# Side-chain substitutions in a minibinder directed at HpaR

The target was HpaR, the homoprotocatechuate degradation operon regulator from Betaproteobacteria, possibly represented by one domain: MSIEPAADPPEASSSSTGRERVFRHRNLPLLLLTARDGVLGRFRPILNAHGVTEQQWRIIRALLESGPQEPRQIGERCRISSPSLAGVLARMDDMGLVTRERLPHDQRRVMVSLTDASRRLAQTMAPQIEAVYQMVEDHIGQAVMARFYATLDEVIGLLGEMPPIDGE

The starting design was a 71-residue minibinder: QPLTRAEQLFNIAEALRLLQQLLRYLARRIERFRAEGREGDPEYKAAVRLYRIIKSQYREWAERFRAVARQ

A model of the two together, with the target as the first chain:
């Protein structure tokens, strides 16, 4: 890899009244948030039309894909904090979207399952969601989307291998 | 809290607008495949299937709008 600082300007600030150059790197967390919000924005009308939040939809999807799960598993898979998750699941139970049942032989364990209502809801939403995916992928381009998915998988995997910083 | 009648009608109208957007996109996609003679492609068949399903959903939501409006 060739490392040549091409025609970079001097290391001075941009002007005497100038902008501060505190950081060398782009704001990666904000860039990721911006991309996420762009994608989510295309799906939000579907969620609103069916009366569910993104977090509720993530839970419905997780339970469809993997079956009944304990709240801890749901929180990890859906990236919902433990304090928030209890409230989200209680609301979904009140809405008739999930059931929460203690196991007969281990009262400490609660299993969360989808109801028939939430399964039907997901079946109704699926073709709409698929159509939005097709529209987004058509606009962005199949090759770009394929690289995007591959890069996301790789970065997520590499970050998962990184040791926790709190190990000091 | 339960939604008011006005809030219900607003939400159904937003759903109908979304479904219209999807139907217009799918119709253009289907038209492109036909113009290119690619009606044998799996993606053409998928677009036709989605169009038919979403068209049916549009009719159901339109009827729901009218039913709520009559209350």
């Amino acid at each position: 890899m060739s490392i040549e600082p091409a025609a970079d300007p001097p290391e001075a600030s941009s002007s005497s009244t100038g902008r501060e150059r505190v950081f060398r790197h782009r704001n990666l967390p904000l860039l990721l948030l911006t991309a996420r919000d762009g994608v989510l924005g295309r799906f939000r009308p579907i969620l609103n039309a069916h009366g569910v939040t993104e977090q509720q939809w993530r839970i419905i999807r997780a339970l469809l894909e993997s079956g009944p799960q304990e709240p801890r598993q749901i929180g990890e898979r859906c990236r919902i904090s433990s304090p928030s998750l209890a409230g989200v699941l209680a609301r979904m139970d009140d809405m008739g979207l999930v059931t929460r049942e203690r196991l007969p032989h281990d009262q400490r364990r609660v299993m969360v399952s989808l109801t028939d209502a939430s399964r039907r809801l997901a079946q109704t939403m699926a073709p709409q969601i698929e159509a939005v995916y097709q529209m987004v992928e058509d606009h962005i381009g199949q090759a770009v989307m394929a690289r995007f998915y591959a890069t996301l998988d790789e970065v997520i995997g590499l970050l998962g291998e990184m040791p926790p910083i709190d190990g000091e | 809290q339960p939604l008011t009648r006005a809030e219900q009608l607003f939400n159904i109208a937003e759903a109908l607008r979304l479904l219209q957007q999807l139907l217009r996109y799918l119709a253009r996609r289907i038209e492109r495949f036909r113009a290119e003679g690619r009606e044998g492609d799996p993606e053409y068949k998928a677009a036709v299937r989605l169009y038919r399903i979403i068209k049916s959903q549009y009719r159901e939501w339109a009827e729901r709008f009218r039913a709520v409006a009559r209350q």

The site was helical, comprising target residues between R42 and H50 and between T124 and D138. It mixed nonpolar side chains (P45, I46, A49, P127, A131, V132, M135) with polar ones (Q128, E130, Q134, D138), and the binder met it with two helices. All structures and binding effects were computed from models, and none was measured.

Each mutant was made from, and compared with, the best design so far, termed the incumbent. Substitutions always refer to the binder.

## I54V

Binder I54, in helix 2, grazed target P127, Q128 and A131. Shortening it to valine gave a predicted loss. V54 brushed only P127, suggesting that isoleucine's extra carbon helped fill this part of the interface.

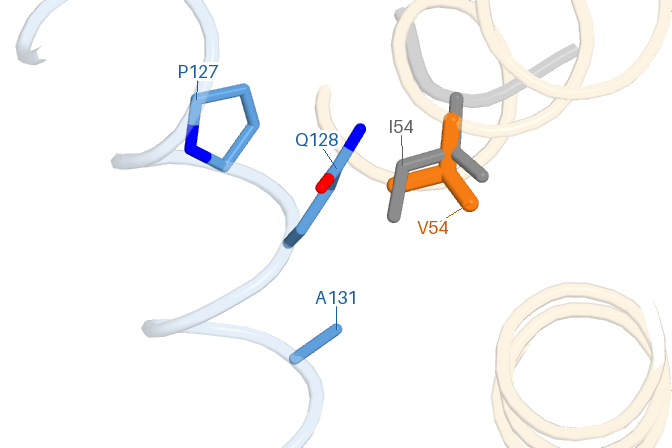
I54V is shown near target P127, Q128 and A131, with the old side chain gray, the new one orange and target residues blue. Here and below, any dashes link polar atoms that lie close in one sampled model; only those that persist from model to model count as bonds in the text.

## L26K, R29F, L50I and Q57I

In helix 1, L26 and R29 lay at the margin of target Q134. In helix 2, L50 rested on target P127 and E130, while Q57 hydrogen-bonded to Q128 and the T124 backbone. The mutant was far less likely to bind, by the model. It had no reliable placement. Isoleucine cannot reproduce glutamine's side-chain hydrogen bonds, but that was only one possible cause.

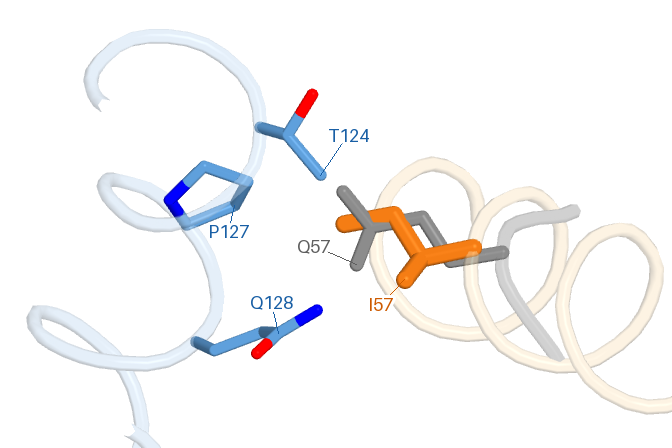
Q57I is overlaid on the earlier design's pose, beside target T124, P127 and Q128.

## L50A

Trimming L50, which covered target P127 and E130, left predicted binding essentially unchanged, and the incumbent stayed. A50 lost steady contact, while binder Q21 reached target M135 and binder R29 reached Q134. The leucine was apparently dispensable, perhaps because these contacts compensated.

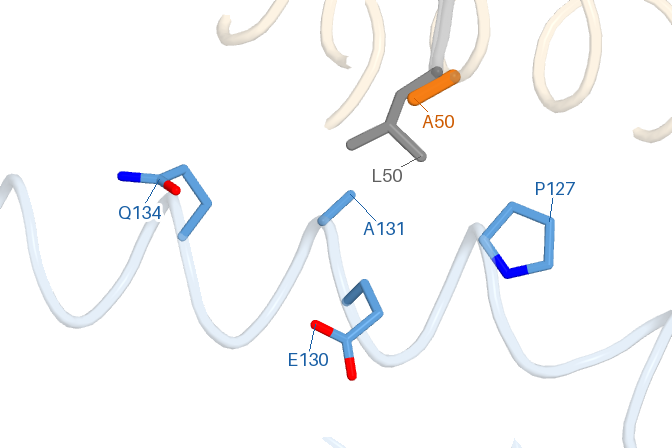
L50A is shown with target P127, E130, A131 and Q134.

## F10S, Y25S, Q57E and Q71R

F10 and Q71 had no lasting target contacts. Y25, in helix 1, lay against target Q134, M135 and D138, hydrogen-bonding to D138 and the Q134 backbone; Q57 bonded to T124 and Q128. The combination was predicted to diminish binding. S25 retained only M135 and E57 only Q128, although binder R29 gained a salt bridge to D138. The lost contacts may have mattered jointly, but no substitution was isolated.

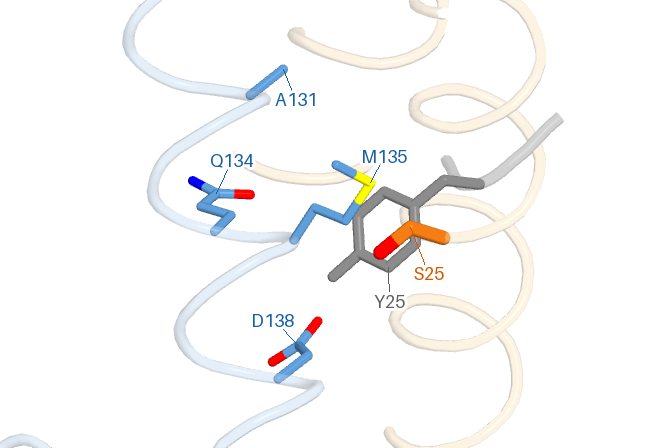
Y25S is shown with target A131, Q134, M135 and D138.

## L18F, L19F, L22I and Y25L

Along helix 1, L18 touched target P45 and I46, L19 touched Q128, L22 met Q128, A131 and V132, and Y25 spanned Q134, M135 and D138. A large predicted loss followed. No dependable complex emerged, possibly because so much of the contact face had been reshaped at once.

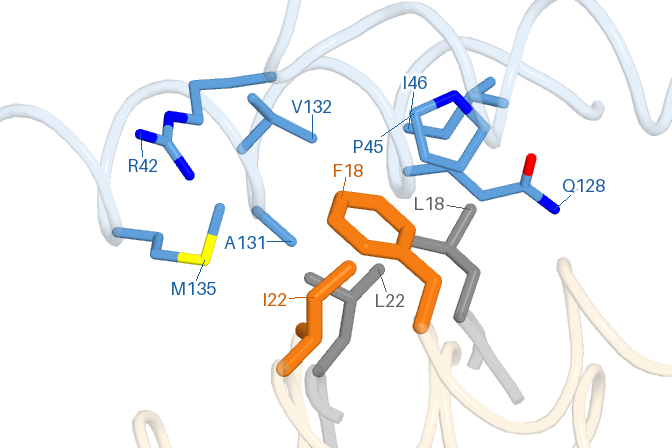
L18F and L22I are shown amid target R42, P45, I46, Q128, A131, V132 and M135.

## L50F

Phenylalanine replaced L50 over target P127 and E130. Expected affinity hardly moved, and the incumbent remained. F50 kept both partners; binder Q21 gained M135, while binder R32 lost its salt bridge to D138. Position 50 seemed to tolerate both small and large side chains.

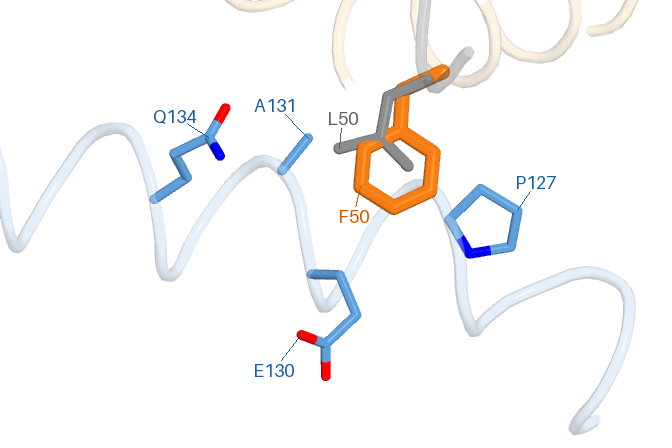
L50F is shown beside target P127, E130, A131 and Q134.

## L18R, L22V, Y25L and L50I

This mutant altered the leucines facing target P45, A131 and P127, together with the tyrosine bonded to D138. It was expected to reduce affinity sharply. Its position on the target was unresolved, though a charged arginine beside nonpolar P45 and I46 was a plausible liability.

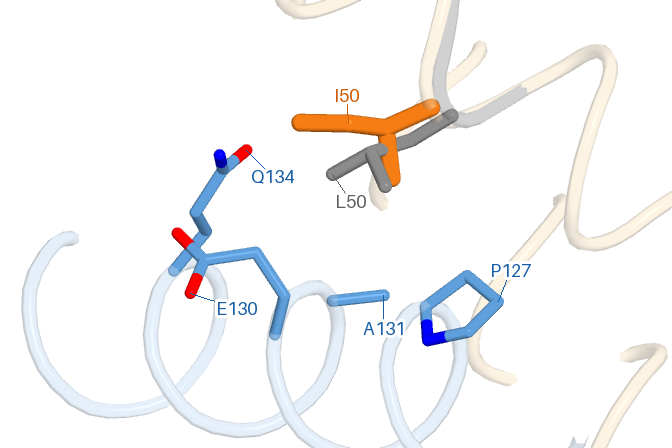
L50I is superimposed on the earlier design's pose, near target P127, E130, A131 and Q134.

## L22V, R29S, L50H and Q57M

L22 had met target A131 and V132, R29 had skimmed Q134 and D138, L50 had covered P127, and Q57 had bonded to T124 and Q128. Predicted binding fell steeply. The model found no trustworthy arrangement, leaving no contacts from which to infer a cause.

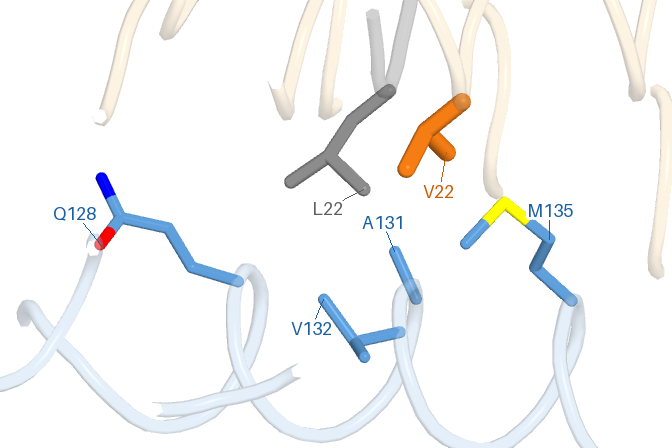
L22V is shown with target Q128, A131, V132 and M135.

## L22Y

Tyrosine replaced L22, which sat against target Q128, A131 and V132. The mutant was less likely to bind, by the model. Y22 touched I46, A131, V132 and M135, but binder L18 lost I46. The ring probably crowded a space better suited to an aliphatic side chain.

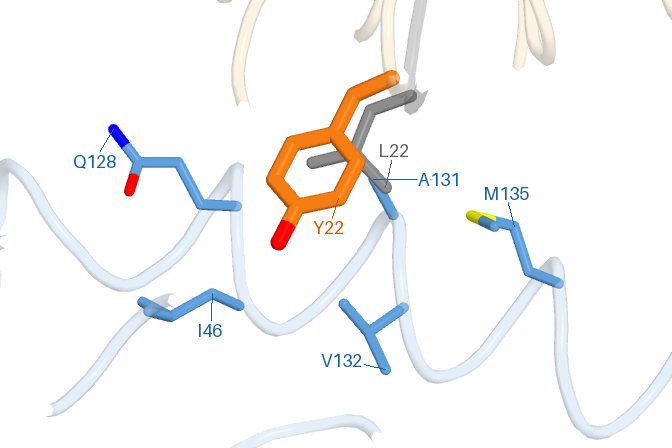
L22Y is shown among target I46, Q128, A131, V132 and M135.

## L19N, L22V, Y25H and Q57T

L19, L22 and Q57 all contacted target Q128, and Y25 bonded to Q134 and D138. Predicted affinity stayed about level, so the incumbent was kept. N19 only grazed Q128, T57 touched it without hydrogen bonding, and V22 moved to M135. H25 preserved a hydrogen bond to D138, whose salt bridge passed from binder R32 to R29. Retaining polar partners for that carboxylate may have cushioned the changes.

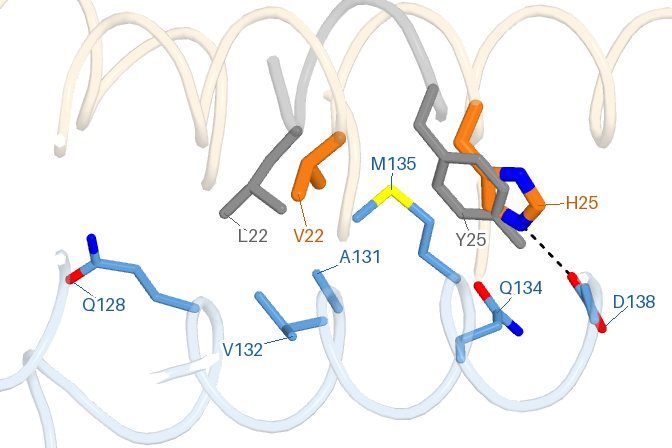
Y25H and L22V are shown with target Q128, A131, V132, Q134, M135 and D138.

## Y25V, R29K, R32N and Q57R

Y25, R29 and R32 surrounded target D138, while Q57 bonded to T124 and Q128. Replacing them was predicted to diminish binding greatly. The binder could not be placed with confidence. Removing both the tyrosine hydroxyl and the R32 charge may have left D138 poorly matched.

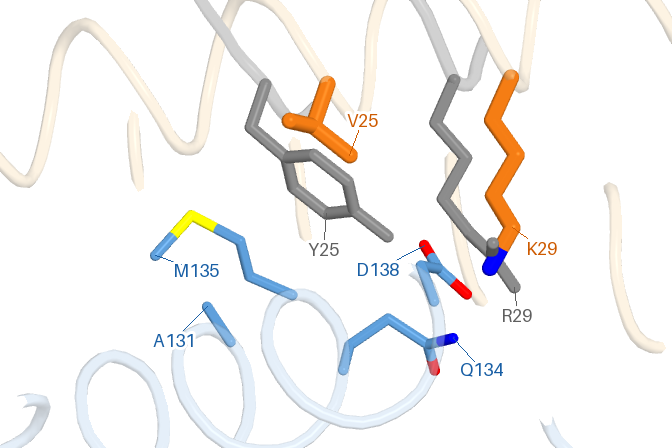
Y25V and R29K are shown near target A131, Q134, M135 and D138.

## L18M, L19A, R29I and R32I

L18 had contacted target P45 and I46, L19 had met Q128, and both arginines had lain by D138. The outcome was a large predicted loss. No credible binding mode was found. Neither isoleucine could form a salt bridge, although the leucine substitutions may also have contributed.

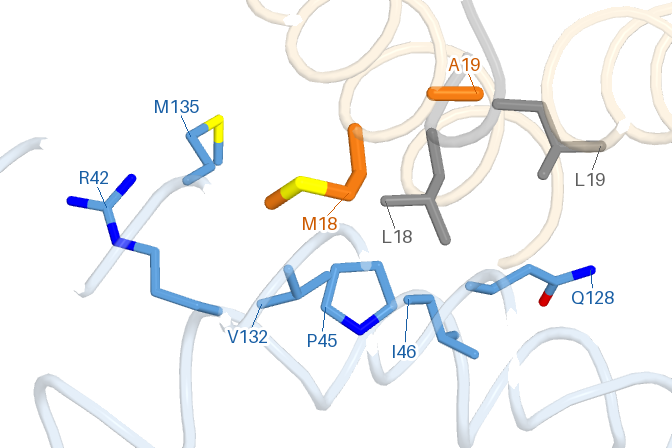
L18M and L19A are shown with target R42, P45, I46, Q128, V132 and M135.

## W61M

W61, in helix 2, leaned on target A49. Methionine there was predicted to boost binding greatly, and this mutant became the incumbent. M61 kept A49, while binder N11, Q21 and L50 gained target N48, M135 and A131, respectively. These scattered gains suggested that exchanging a rigid indole for a slender, flexible chain let both helices settle more favorably.

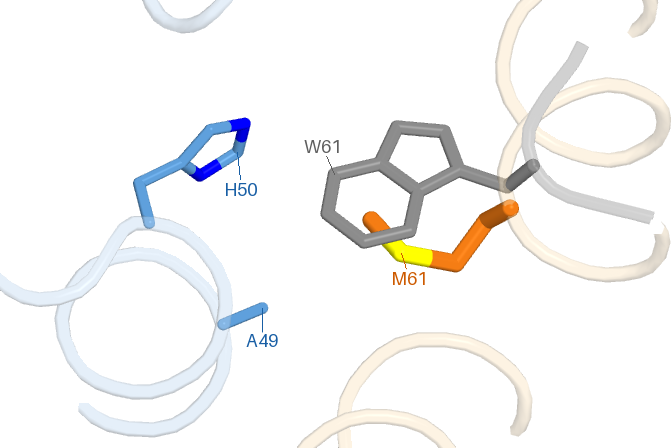
W61M is shown beside target A49 and H50.

## E14Q, Q21L, Y25F and M61I

E14 skimmed target P45, Q21 touched M135, Y25 bonded to Q134 and D138, and M61 met A49. The substitutions were expected to reduce affinity. L21 kept M135 and F25 kept its neighbors without hydrogen bonds, but Q14 and I61 lost steady contact. Binder L18 and L22 also left V132, so poorer nonpolar packing may have contributed.

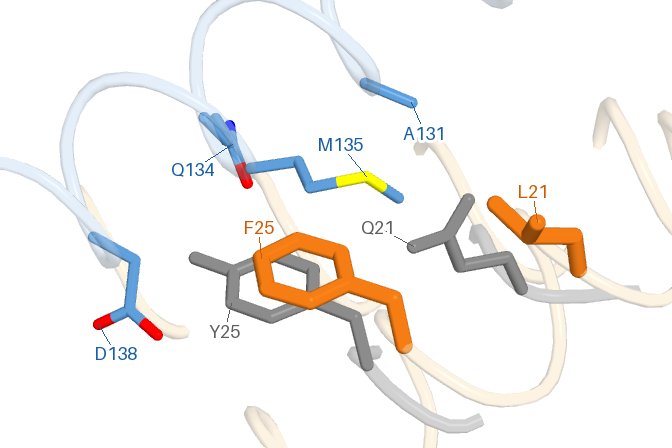
Y25F and Q21L are shown with target A131, Q134, M135 and D138.

## L22M, Y25K, Q57S and R64W

L22 now lay against target A131, V132 and M135. Y25 and Q57 held their original hydrogen bonds, and R64, in helix 2, bonded to the A49 backbone. By the model, the mutant was much less likely to bind. M22 traded V132 for Q134, K25 merely brushed M135, and S57 bonded only to Q128. W64 lay on A49 and H50, while binder L18 lost I46 and L50 lost P127 and A131. The interface had apparently shifted, with no single cause identifiable.

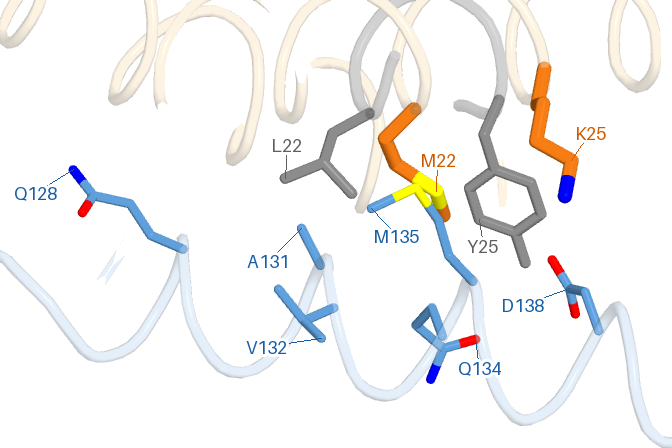
L22M and Y25K are shown near target Q128, A131, V132, Q134, M135 and D138.

## F10K, E14D, A15L and I53Q

In helix 1, F10 made no stable contact, E14 grazed target P45, and A15 grazed P45 and A49; in helix 2, I53 touched P127. Together the substitutions gave a predicted gain and were carried into a new incumbent. K10, D14 and Q53 behaved much like their predecessors, whereas L15 nestled against I46 and A49. Binder M61 and R64 both relinquished A49. Fuller coverage of this nonpolar patch was a plausible explanation, although A15L was never tested alone.

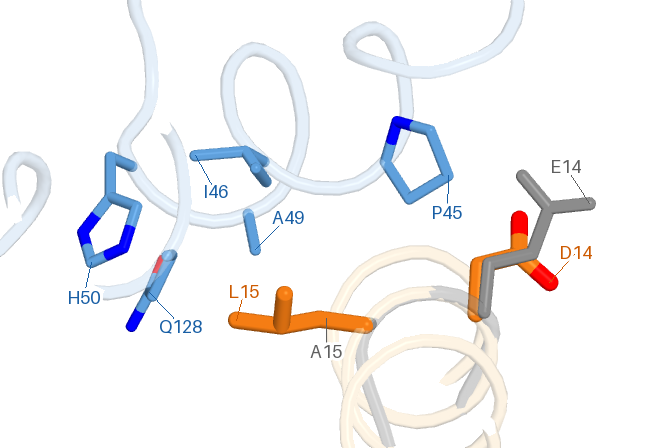
A15L and E14D are shown with target P45, I46, A49, H50 and Q128.

## L22F

Phenylalanine replaced L22 against target A131, V132 and M135. This was expected to reduce affinity substantially. F22 additionally reached I46 and Q128, but binder N11 lost N48, L15 lost I46, and L18 lost V132. Like tyrosine, the ring seemed to displace its neighbors, implicating bulk more than the hydroxyl group.

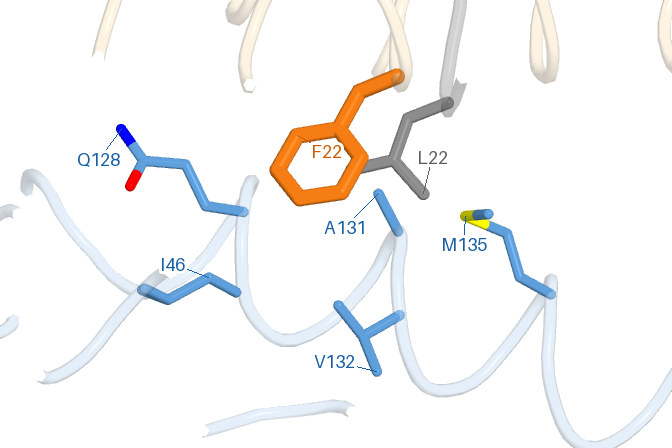
L22F is shown among target I46, Q128, A131, V132 and M135.

## Y25S, R34E, K45H and F65Y

Y25 contacted target Q134, M135 and D138, whereas binder R34, K45 and F65 had no persistent partners on the target. No appreciable change in binding was predicted, and the incumbent stood. S25 kept only M135, but binder R29 gained Q134 and a salt bridge to D138, perhaps standing in for the tyrosine.

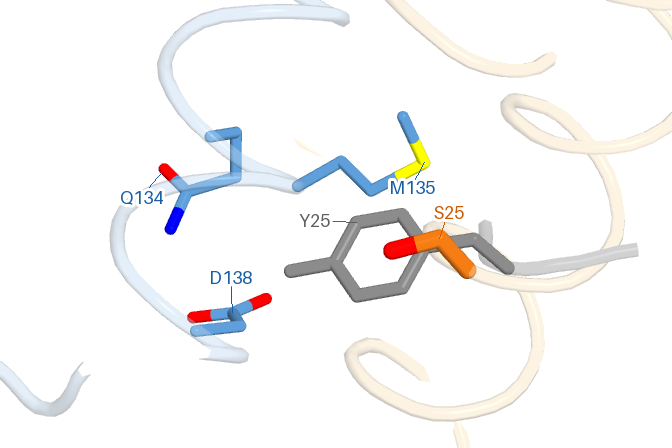
Y25S is shown beside target Q134, M135 and D138.

## The resulting design

The best design combined W61M with F10K, E14D, A15L and I53Q. Its interface was modelled with confidence, and its predicted binding far exceeded that of the start.

Its sequence was: QPLTRAEQLKNIADLLRLLQQLLRYLARRIERFRAEGREGDPEYKAAVRLYRQIKSQYREMAERFRAVARQ

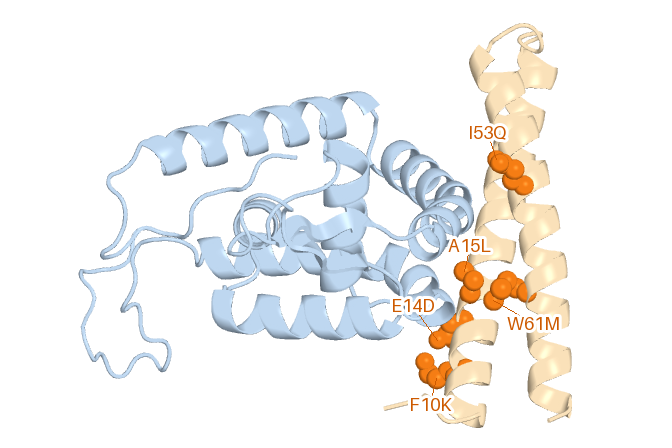
The whole final complex is shown with the target pale blue, the binder pale orange and side chains differing from the start as orange spheres.

## What the predictions favored

The predictions favored an aliphatic face on binder helix 1: L15 against target I46 and A49, L18 against P45, I46 and V132, and L22 against A131, V132 and M135. On helix 2, they preferred isoleucine to valine at 54, beside P127, Q128 and A131, and methionine to tryptophan at 61. Position 50 was permissive.

Polar contacts flanked this core. Binder Q57 bonded to target T124 and Q128, while Y25 and R32 engaged D138. Both Q57 and Y25 could be replaced in some combinations without predicted cost, and in those mutants R29 formed a salt bridge to D138.

The model argued most directly against aromatic rings at 22, tryptophan at 61 and shortening I54. Less conclusively, it disfavored stripping D138 of its polar partners or replacing several interface residues at once.